# Working through a minibinder for a DUF1330 domain-containing protein

Target, a DUF1330 domain-containing protein from an Alphaproteobacteria bacterium: METYIIFTREEPIQDEAAMQAYRAINASGPRTEGLEALAVYGEITGLEGETPDGAVVLKFPDRATALKWYYSPKYQEALAHRKRAANYRAFMIEGLSTGTGQAG

Starting minibinder, 91 residues: SKIYEFNLDDSPEAREEFLKFAKEQAKEQGYTLTPFEVEEQASLYIFLRKINQKGIDIKLEIEDDGEGRYIFIDENGNKLSWTEALKEIER

Predicted starting complex, target first:
Amino acid sequence: METYIIFTREEPIQDEAAMQAYRAINASGPRTEGLEALAVYGEITGLEGETPDGAVVLKFPDRATALKWYYSPKYQEALAHRKRAANYRAFMIEGLSTGTGQAG
Amino acid sequence: SKIYEFNLDDSPEAREEFLKFAKEQAKEQGYTLTPFEVEEQASLYIFLRKINQKGIDIKLEIEDDGEGRYIFIDENGNKLSWTEALKEIER
Repeated sequence: METYIIFTREEPIQDEAAMQAYRAINASGPRTEGLEALAVYGEITGLEGETPDGAVVLKFPDRATALKWYYSPKYQEALAHRKRAANYRAFMIEGLSTGTGQAG
Repeated sequence: SKIYEFNLDDSPEAREEFLKFAKEQAKEQGYTLTPFEVEEQASLYIFLRKINQKGIDIKLEIEDDGEGRYIFIDENGNKLSWTEALKEIER
């Protein structure tokens, strides 16, 4: 089942250098296999409640791949910088079953 | 695994070589870098250059499956984490 990790930055960045360090560590090495970025800090239109300062939507082929990425040593080191940089929320949600299992 | 070292001079040529390497690695893994990813690589190059200017040697190790890990070695031969290396340029 396709799986998504969604990040929302709740307030503006408070440490720009830390945010750039987070980005640099994530950029080190090739793209994680199976990871697809669907939205990366695109324009946000607030509909209800407080509008986050930014949002990212990542797609993975399954839950195991998403968790392997999130708990990878590289991402966990980058995460320390992201936590200094800004107030985020992050959560994982499983997608709908395709029902067909078609090869991509 | 393979080990790579980069020309980290403050020059357009060094920057372009680094970006070319990143694009070639993506091609070997079967994809093309998006403009956003190219921008991230350019930012990474700047951080690596600044770390290297502090006397820290930098190597990239790429596993057979494409997983990459930077190795930072200070003047005394100690390995540094990303966090430790980045603290050196925050001074």

The target site includes an alanine-rich helix bearing Ala21, Ala24, Ile25 and Ala27, a loop from Ser28 to Arg31, and another helix bearing Glu77 and His81. The binder meets it mainly with its second and third helices. All structures and binding effects here are computed rather than measured.

Each design is made from the current lead, the best so far, and compared with it. Residues belong to the binder unless marked as the target's.

## Leu44→Pro

Problem: True or false: Leu44→Pro is predicted to favor binding.

Solution: False; it is predicted to disfavor binding strongly. In the second helix, Leu44 rests against target Ala24, Ala27 and Ser28. With proline, no reliable bound arrangement emerges, probably because proline disrupts the helix and removes leucine's reach.

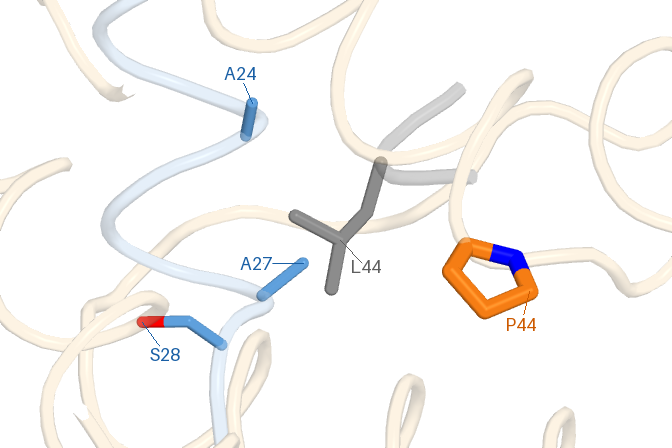
Leu44→Pro overlaid on the earlier pose, with the old side chain gray, the new one orange, and target Ala24, Ala27 and Ser28 blue. Throughout, dashed lines are the polar contacts of just the one model drawn; a bond that most other predictions lack is treated as absent in the text.

## Phe47→Tyr

Problem: Does Phe47→Tyr leave predicted binding intact?

Solution: Yes, essentially untouched. Either ring extends from the second helix to target Gln20 and Ala24, so the added hydroxyl seems to contribute little. The starting design remains the current lead.

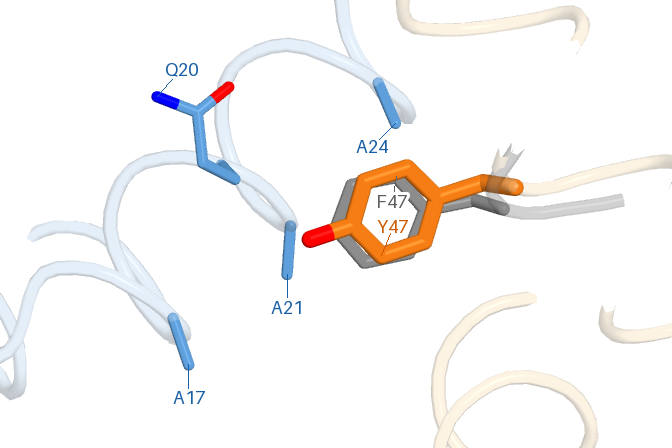
Phe47→Tyr with target Ala17, Gln20, Ala21 and Ala24.

## Glu37→Met + Glu90→Phe

Problem: Rate Glu37→Met + Glu90→Phe: helps, hurts, or neutral?

Solution: It hurts predicted binding. In the second helix, Glu37's salt bridge to target Arg31 becomes simple packing. Loop position 90, previously without a stable partner, now touches target Ala17 and Ala21. The lost charge pair may outweigh that gain, but neither replacement is tested alone.

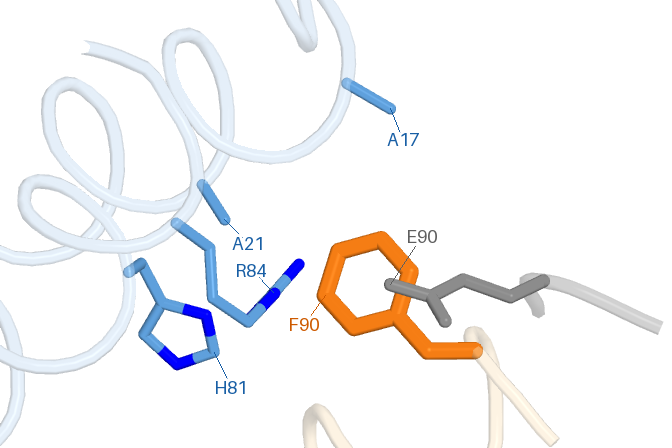
Glu90→Phe with target Ala17, Ala21, His81 and Arg84.

## Trp82→Arg

Problem: Compared with the current lead, does the Trp82→Arg version have improved predicted binding?

Solution: No, it declines. Trp82, in the third helix, lies against target Ile25, Ser28 and Glu77, and its backbone hydrogen-bonds to that glutamate. The arginine version cannot be placed with confidence; a flexible, charged side chain probably suits this partly nonpolar patch poorly.

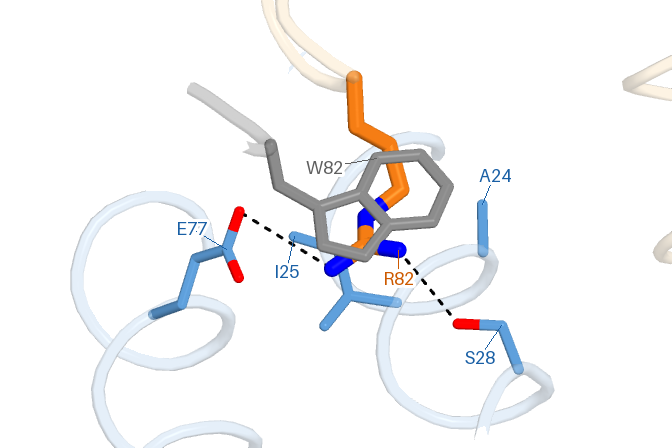
Trp82→Arg with target Ala24, Ile25, Ser28 and Glu77.

## Phe47→Gln + Tyr70→Leu

Problem: True or false: Phe47→Gln + Tyr70→Leu is expected to favor binding.

Solution: True, and both replacements enter the current lead. Gln47 keeps contact with target Ala24 but leaves target Gln20, while Leu70, in the third strand, touches target Ser28 as tyrosine did. Elsewhere, Glu40 gains a salt bridge to target Arg23, and Leu86 reaches target Ile25. Smaller side chains may let the helices settle better, though the credit belongs to the pair.

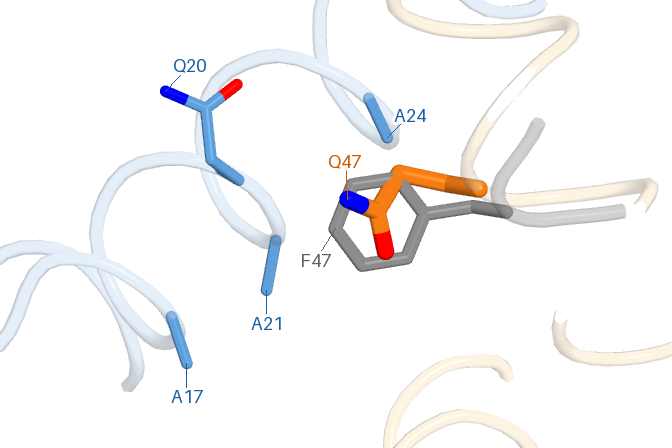
Phe47→Gln with target Ala17, Gln20, Ala21 and Ala24.

## Ser81→Arg

Problem: Does Ser81→Arg leave modelled binding intact?

Solution: No, it impairs it severely. Loop residue Ser81 only grazes target Glu77, and arginine finds no lasting partner despite its opposite charge. Leu60 and Ile62 gain contacts with the target loop, but Glu40 loses its salt bridge, Trp82 leaves target Ser28, and Thr83 loses its backbone hydrogen bond to target Glu77. The extra bulk may unseat neighboring contacts.

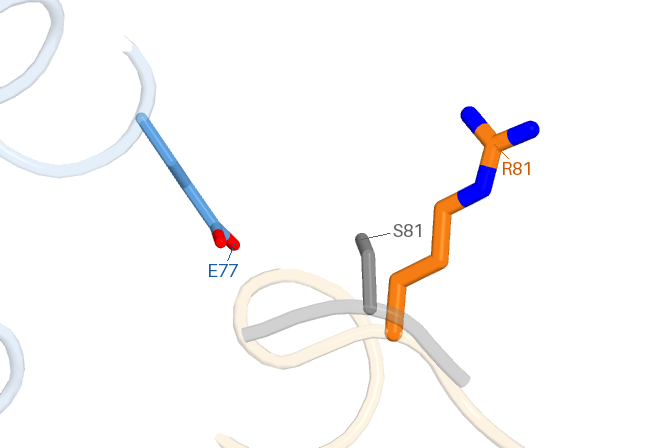
Ser81→Arg with target Glu77.

## Trp82→Phe

Problem: Does Trp82→Phe help, hurt, or make no difference?

Solution: It helps predicted binding greatly and joins the current lead. Phenylalanine keeps tryptophan's contacts with target Ala24, Ile25 and Ser28, giving up the packing and backbone hydrogen bond with target Glu77. Glu67 now touches target Pro30, while Tyr31 loses its hydrogen bond to the backbone of target Arg31. A compact, nonpolar ring apparently fits well enough to outweigh the lost bonds.

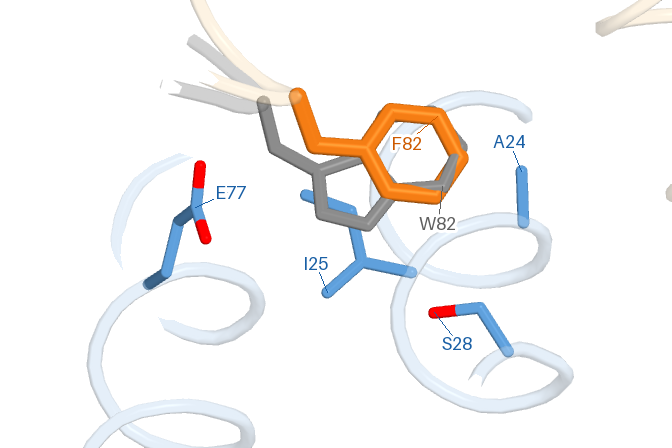
Trp82→Phe with target Ala24, Ile25, Ser28 and Glu77.

## Leu44→Lys + Glu67→Met

Problem: Can you tell whether Leu44→Lys + Glu67→Met improves on the current lead?

Solution: It does not; predicted binding declines sharply. The binder adopts a different pose. Position 44 leaves target Ala24, Ala27 and Ser28 for a salt bridge with target Glu16 and a hydrogen bond to the backbone of target Ile13. Position 67, in the third strand, moves from target Pro30 to target Ala17, Ala18 and Arg84. The alanine patch may reject lysine's charge, though either replacement could contribute.

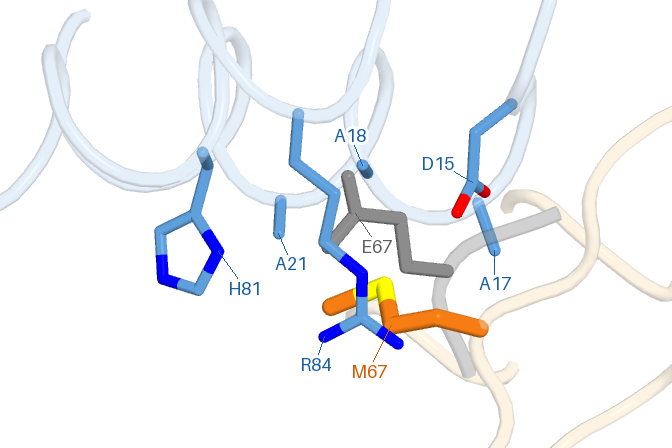
Glu67→Met, with the old binder overlaid on the new pose, near target Ala17, Ala18 and Arg84.

## Tyr31→Ile + Leu86→His

Problem: True or false: Tyr31→Ile + Leu86→His is predicted to favor binding.

Solution: False; predicted binding is far poorer. Loop position 31 still touches target Arg31. In the third helix, His86 keeps target Ala21 but loses target Ile25. Leu70 regains target Ser28, and Glu40's salt bridge disappears. Polar histidine may cover this nonpolar surface less well, but its effect is not isolated.

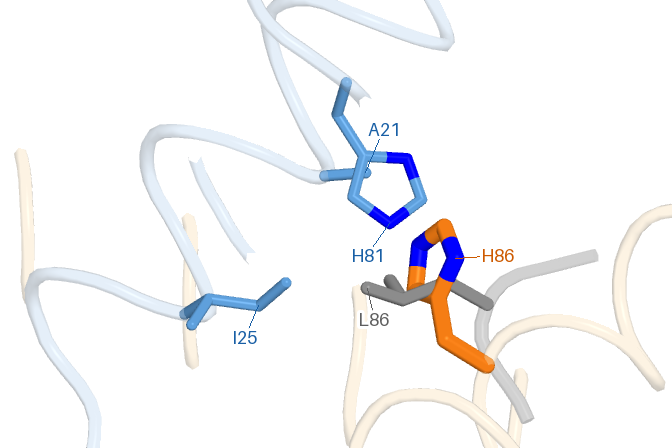
Leu86→His with target Ala21, Ile25 and His81.

## Tyr31→Ala + Leu44→Phe

Problem: Does Tyr31→Ala + Leu44→Phe leave computed binding intact?

Solution: No, it impairs it greatly. In the current lead, Tyr31 leans on target Arg31 and Leu44 on target Ala24, Ala27 and Ser28; the new design yields no dependable complex. Alanine may remove useful packing, phenylalanine may crowd the target helix, or both.

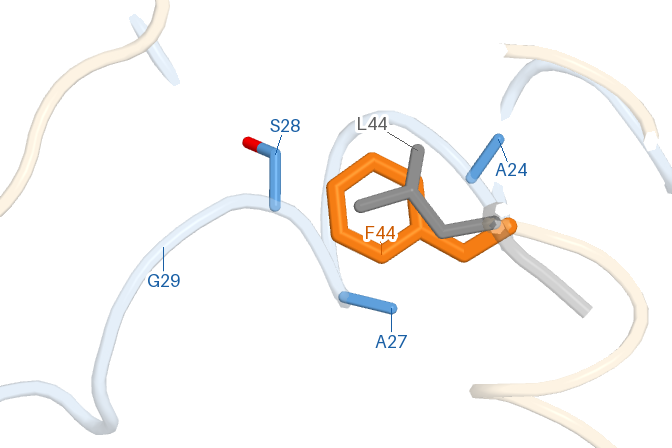
Leu44→Phe with target Ala24, Ala27, Ser28 and Gly29.

## Phe82→Tyr

Problem: Rate Phe82→Tyr: helps, hurts, or neutral?

Solution: It hurts predicted binding badly. The ring keeps target Ala24 and Ile25 but loses target Ser28, and the backbone hydrogen bond to target Glu77 returns. The pose shifts, rearranging contacts along the target loop and taking Gln47 off target Ala24. The hydroxyl is the only addition, so this spot probably disfavors extra size or polarity.

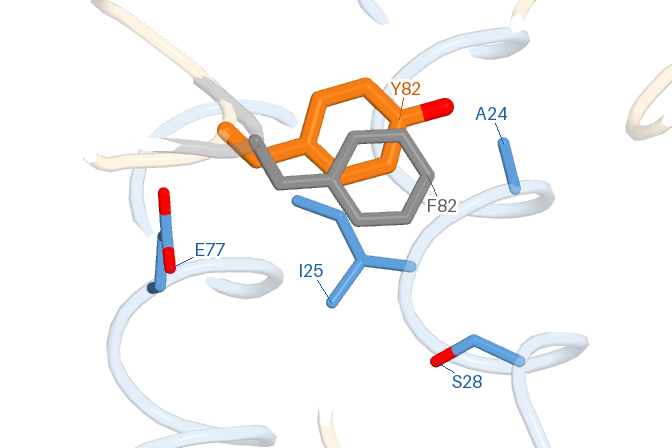
Phe82→Tyr with target Ala24, Ile25, Ser28 and Glu77.

## Ser43→Tyr

Problem: Is the Ser43→Tyr version expected to bind better than the current lead?

Solution: No, expected binding declines. Ser43, in the second helix, just brushes target Gln20 and Arg23. Tyrosine hydrogen-bonds to the backbone of target Gln20 and lies against target Arg23 and Ala24, while Tyr31 and Thr32 gain hydrogen bonds to target Arg31. However, Leu44 loses target Ala24 and Glu67 loses target Pro30, suggesting that the ring displaces more useful packing.

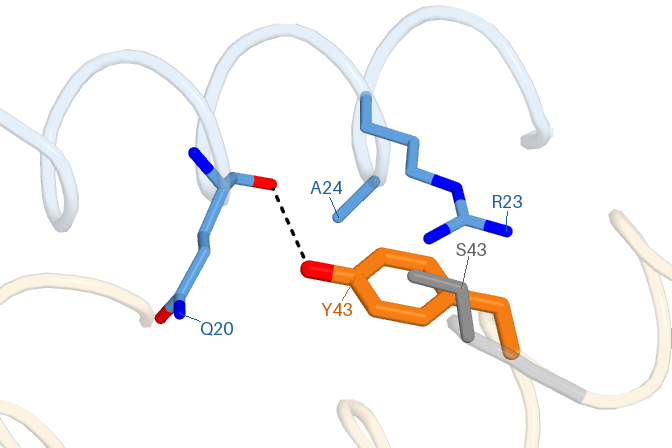
Ser43→Tyr with target Gln20, Arg23 and Ala24.

## Thr83→Ser

Problem: True or false: Thr83→Ser would favor modelled binding.

Solution: True, and it is carried into the current lead. This third-helix serine keeps threonine's hydrogen bonds to target Glu77 and His81 but no longer presses against the histidine. Removing the methyl group may ease the fit. The gain comes even though Glu90 now approaches the similarly charged target Asp15.

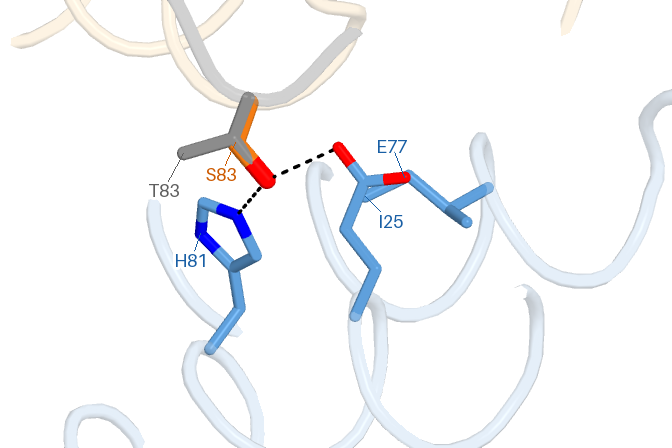
Thr83→Ser with target Ile25, Glu77 and His81.

## Phe36→Trp + Glu40→Gln

Problem: Does Phe36→Trp + Glu40→Gln leave predicted binding intact?

Solution: No, it impairs it. Both positions lie in the second helix. Trp36 touches target Val40 as phenylalanine does, but neutral Gln40 gives up the salt bridge and only skims target Arg23 and Ala27. Ser43 also loses a hydrogen bond that it makes to target Gln20 in the current lead. The missing charge is a plausible cause, though the larger ring may share the blame.

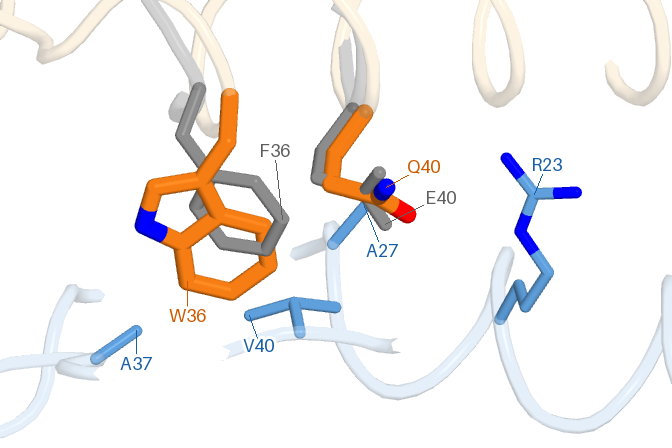
Phe36→Trp + Glu40→Gln with target Arg23, Ala27, Ala37 and Val40.

## Glu37→Tyr

Problem: How would you rate Glu37→Tyr: helpful, harmful, or neutral?

Solution: Very harmful to predicted binding. Tyrosine cannot reproduce Glu37's salt bridge to target Arg31, and the binder's placement becomes uncertain. Together with the earlier design containing Met37, this suggests that a negative charge matters here.

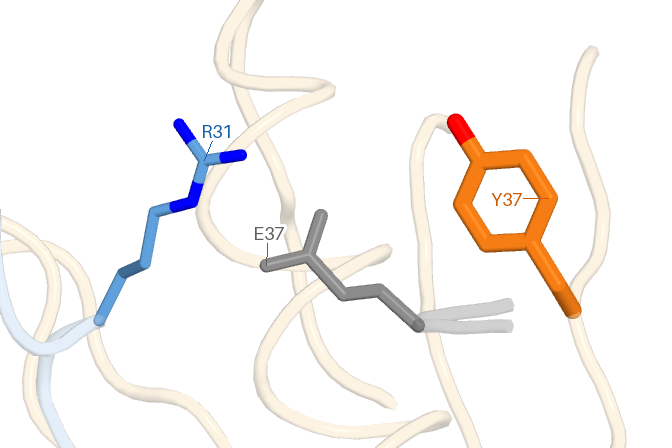
Glu37→Tyr overlaid on the earlier pose, with target Arg31.

## Gln47→Met

Problem: Compared with the current lead, does Gln47→Met improve computed binding?

Solution: No, it declines steeply. Methionine keeps target Ala24 and adds target Gln20, while Ser43 loses its hydrogen bond to that glutamine and Glu90 moves away from target Asp15. Phe47 and Tyr47 also lean on target Gln20, so a polar side chain that leaves it free may be preferable.

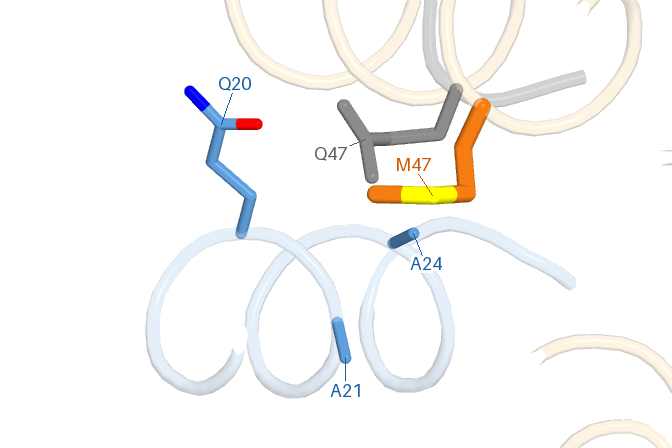
Gln47→Met with target Gln20, Ala21 and Ala24.

## Glu39→Lys

Problem: True or false: Glu39→Lys is predicted to favor binding.

Solution: False; it is predicted to disfavor binding heavily. Glu39, in the second helix, has only a glancing contact with target Arg23, and lysine holds no stable contact. Yet the pose shifts, breaking Glu40's salt bridge and Ser43's hydrogen bond. Reversing the charge probably makes this region less welcoming to the target arginine.

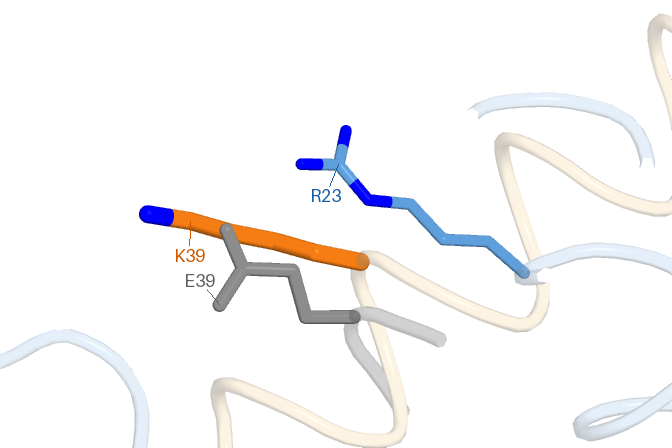
Glu39→Lys with target Arg23.

## Phe82→Val

Problem: Does Phe82→Val leave modelled binding intact?

Solution: No, it impairs it severely. Of target Ala24, Ile25 and Ser28, valine reaches only the isoleucine. Leu70 picks up target Ser28, while Glu90 leaves target Asp15 and loses a salt bridge to target Arg84. Being nonpolar seems insufficient without the ring's reach.

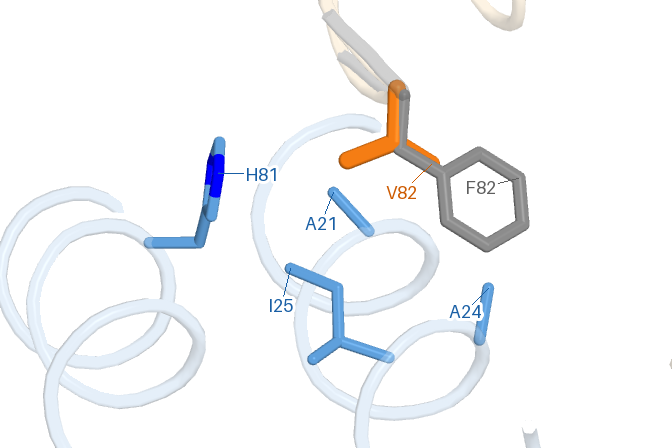
Phe82→Val, with the old binder overlaid on the new pose, near target Ala21, Ala24, Ile25 and His81.

## What this target wants from a binder

The best design overall carries Phe47→Gln + Tyr70→Leu + Trp82→Phe + Thr83→Ser. Its predicted binding is far better than the starting design's, and its interface is modelled with confidence.

Final sequence: SKIYEFNLDDSPEAREEFLKFAKEQAKEQGYTLTPFEVEEQASLYIQLRKINQKGIDIKLEIEDDGEGRLIFIDENGNKLSFSEALKEIER

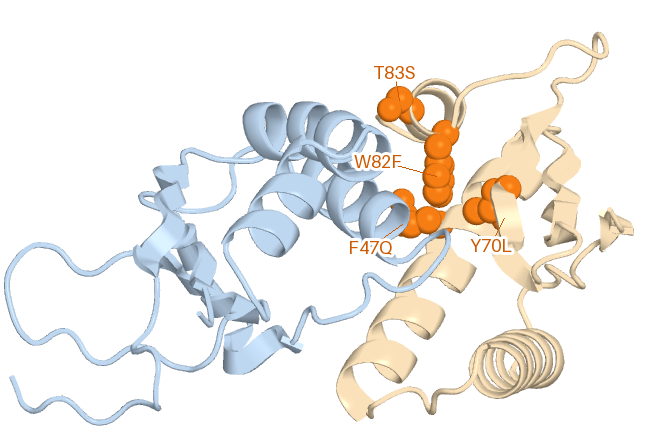
The final complex, with the target pale blue, the binder pale orange, and side chains that differ from the start as orange spheres.

The predictions favor closely sized nonpolar side chains against the target's alanine-rich helix: Leu44 on target Ala24 and Ala27, Phe82 across target Ala24, Ile25 and Ser28, and probably Leu86 on target Ala21 and Ile25. The evidence is clearest at position 82, where larger, smaller and more polar alternatives all fare worse than phenylalanine.

Around that center, they favor acidic residues facing the target's arginines: Glu37 for target Arg31, and Glu40, with Glu39 nearby, for target Arg23. Small hydrogen-bonding side chains suit the other polar contacts, with Ser43 at target Gln20 and Ser83 at target Glu77 and His81. Glutamine is preferred to methionine at position 47, while Leu70's own contribution remains unresolved.

The predictions argue against proline at position 44, bulky residues at 43 or 81, and removing or reversing the second helix's negative charges at 37, 39 and 40. Lysine and phenylalanine at 44 also look risky, although they, like Gln40, appear only in paired replacements. Several poorer designs gain contacts, so judge each replacement by what happens across the whole interface.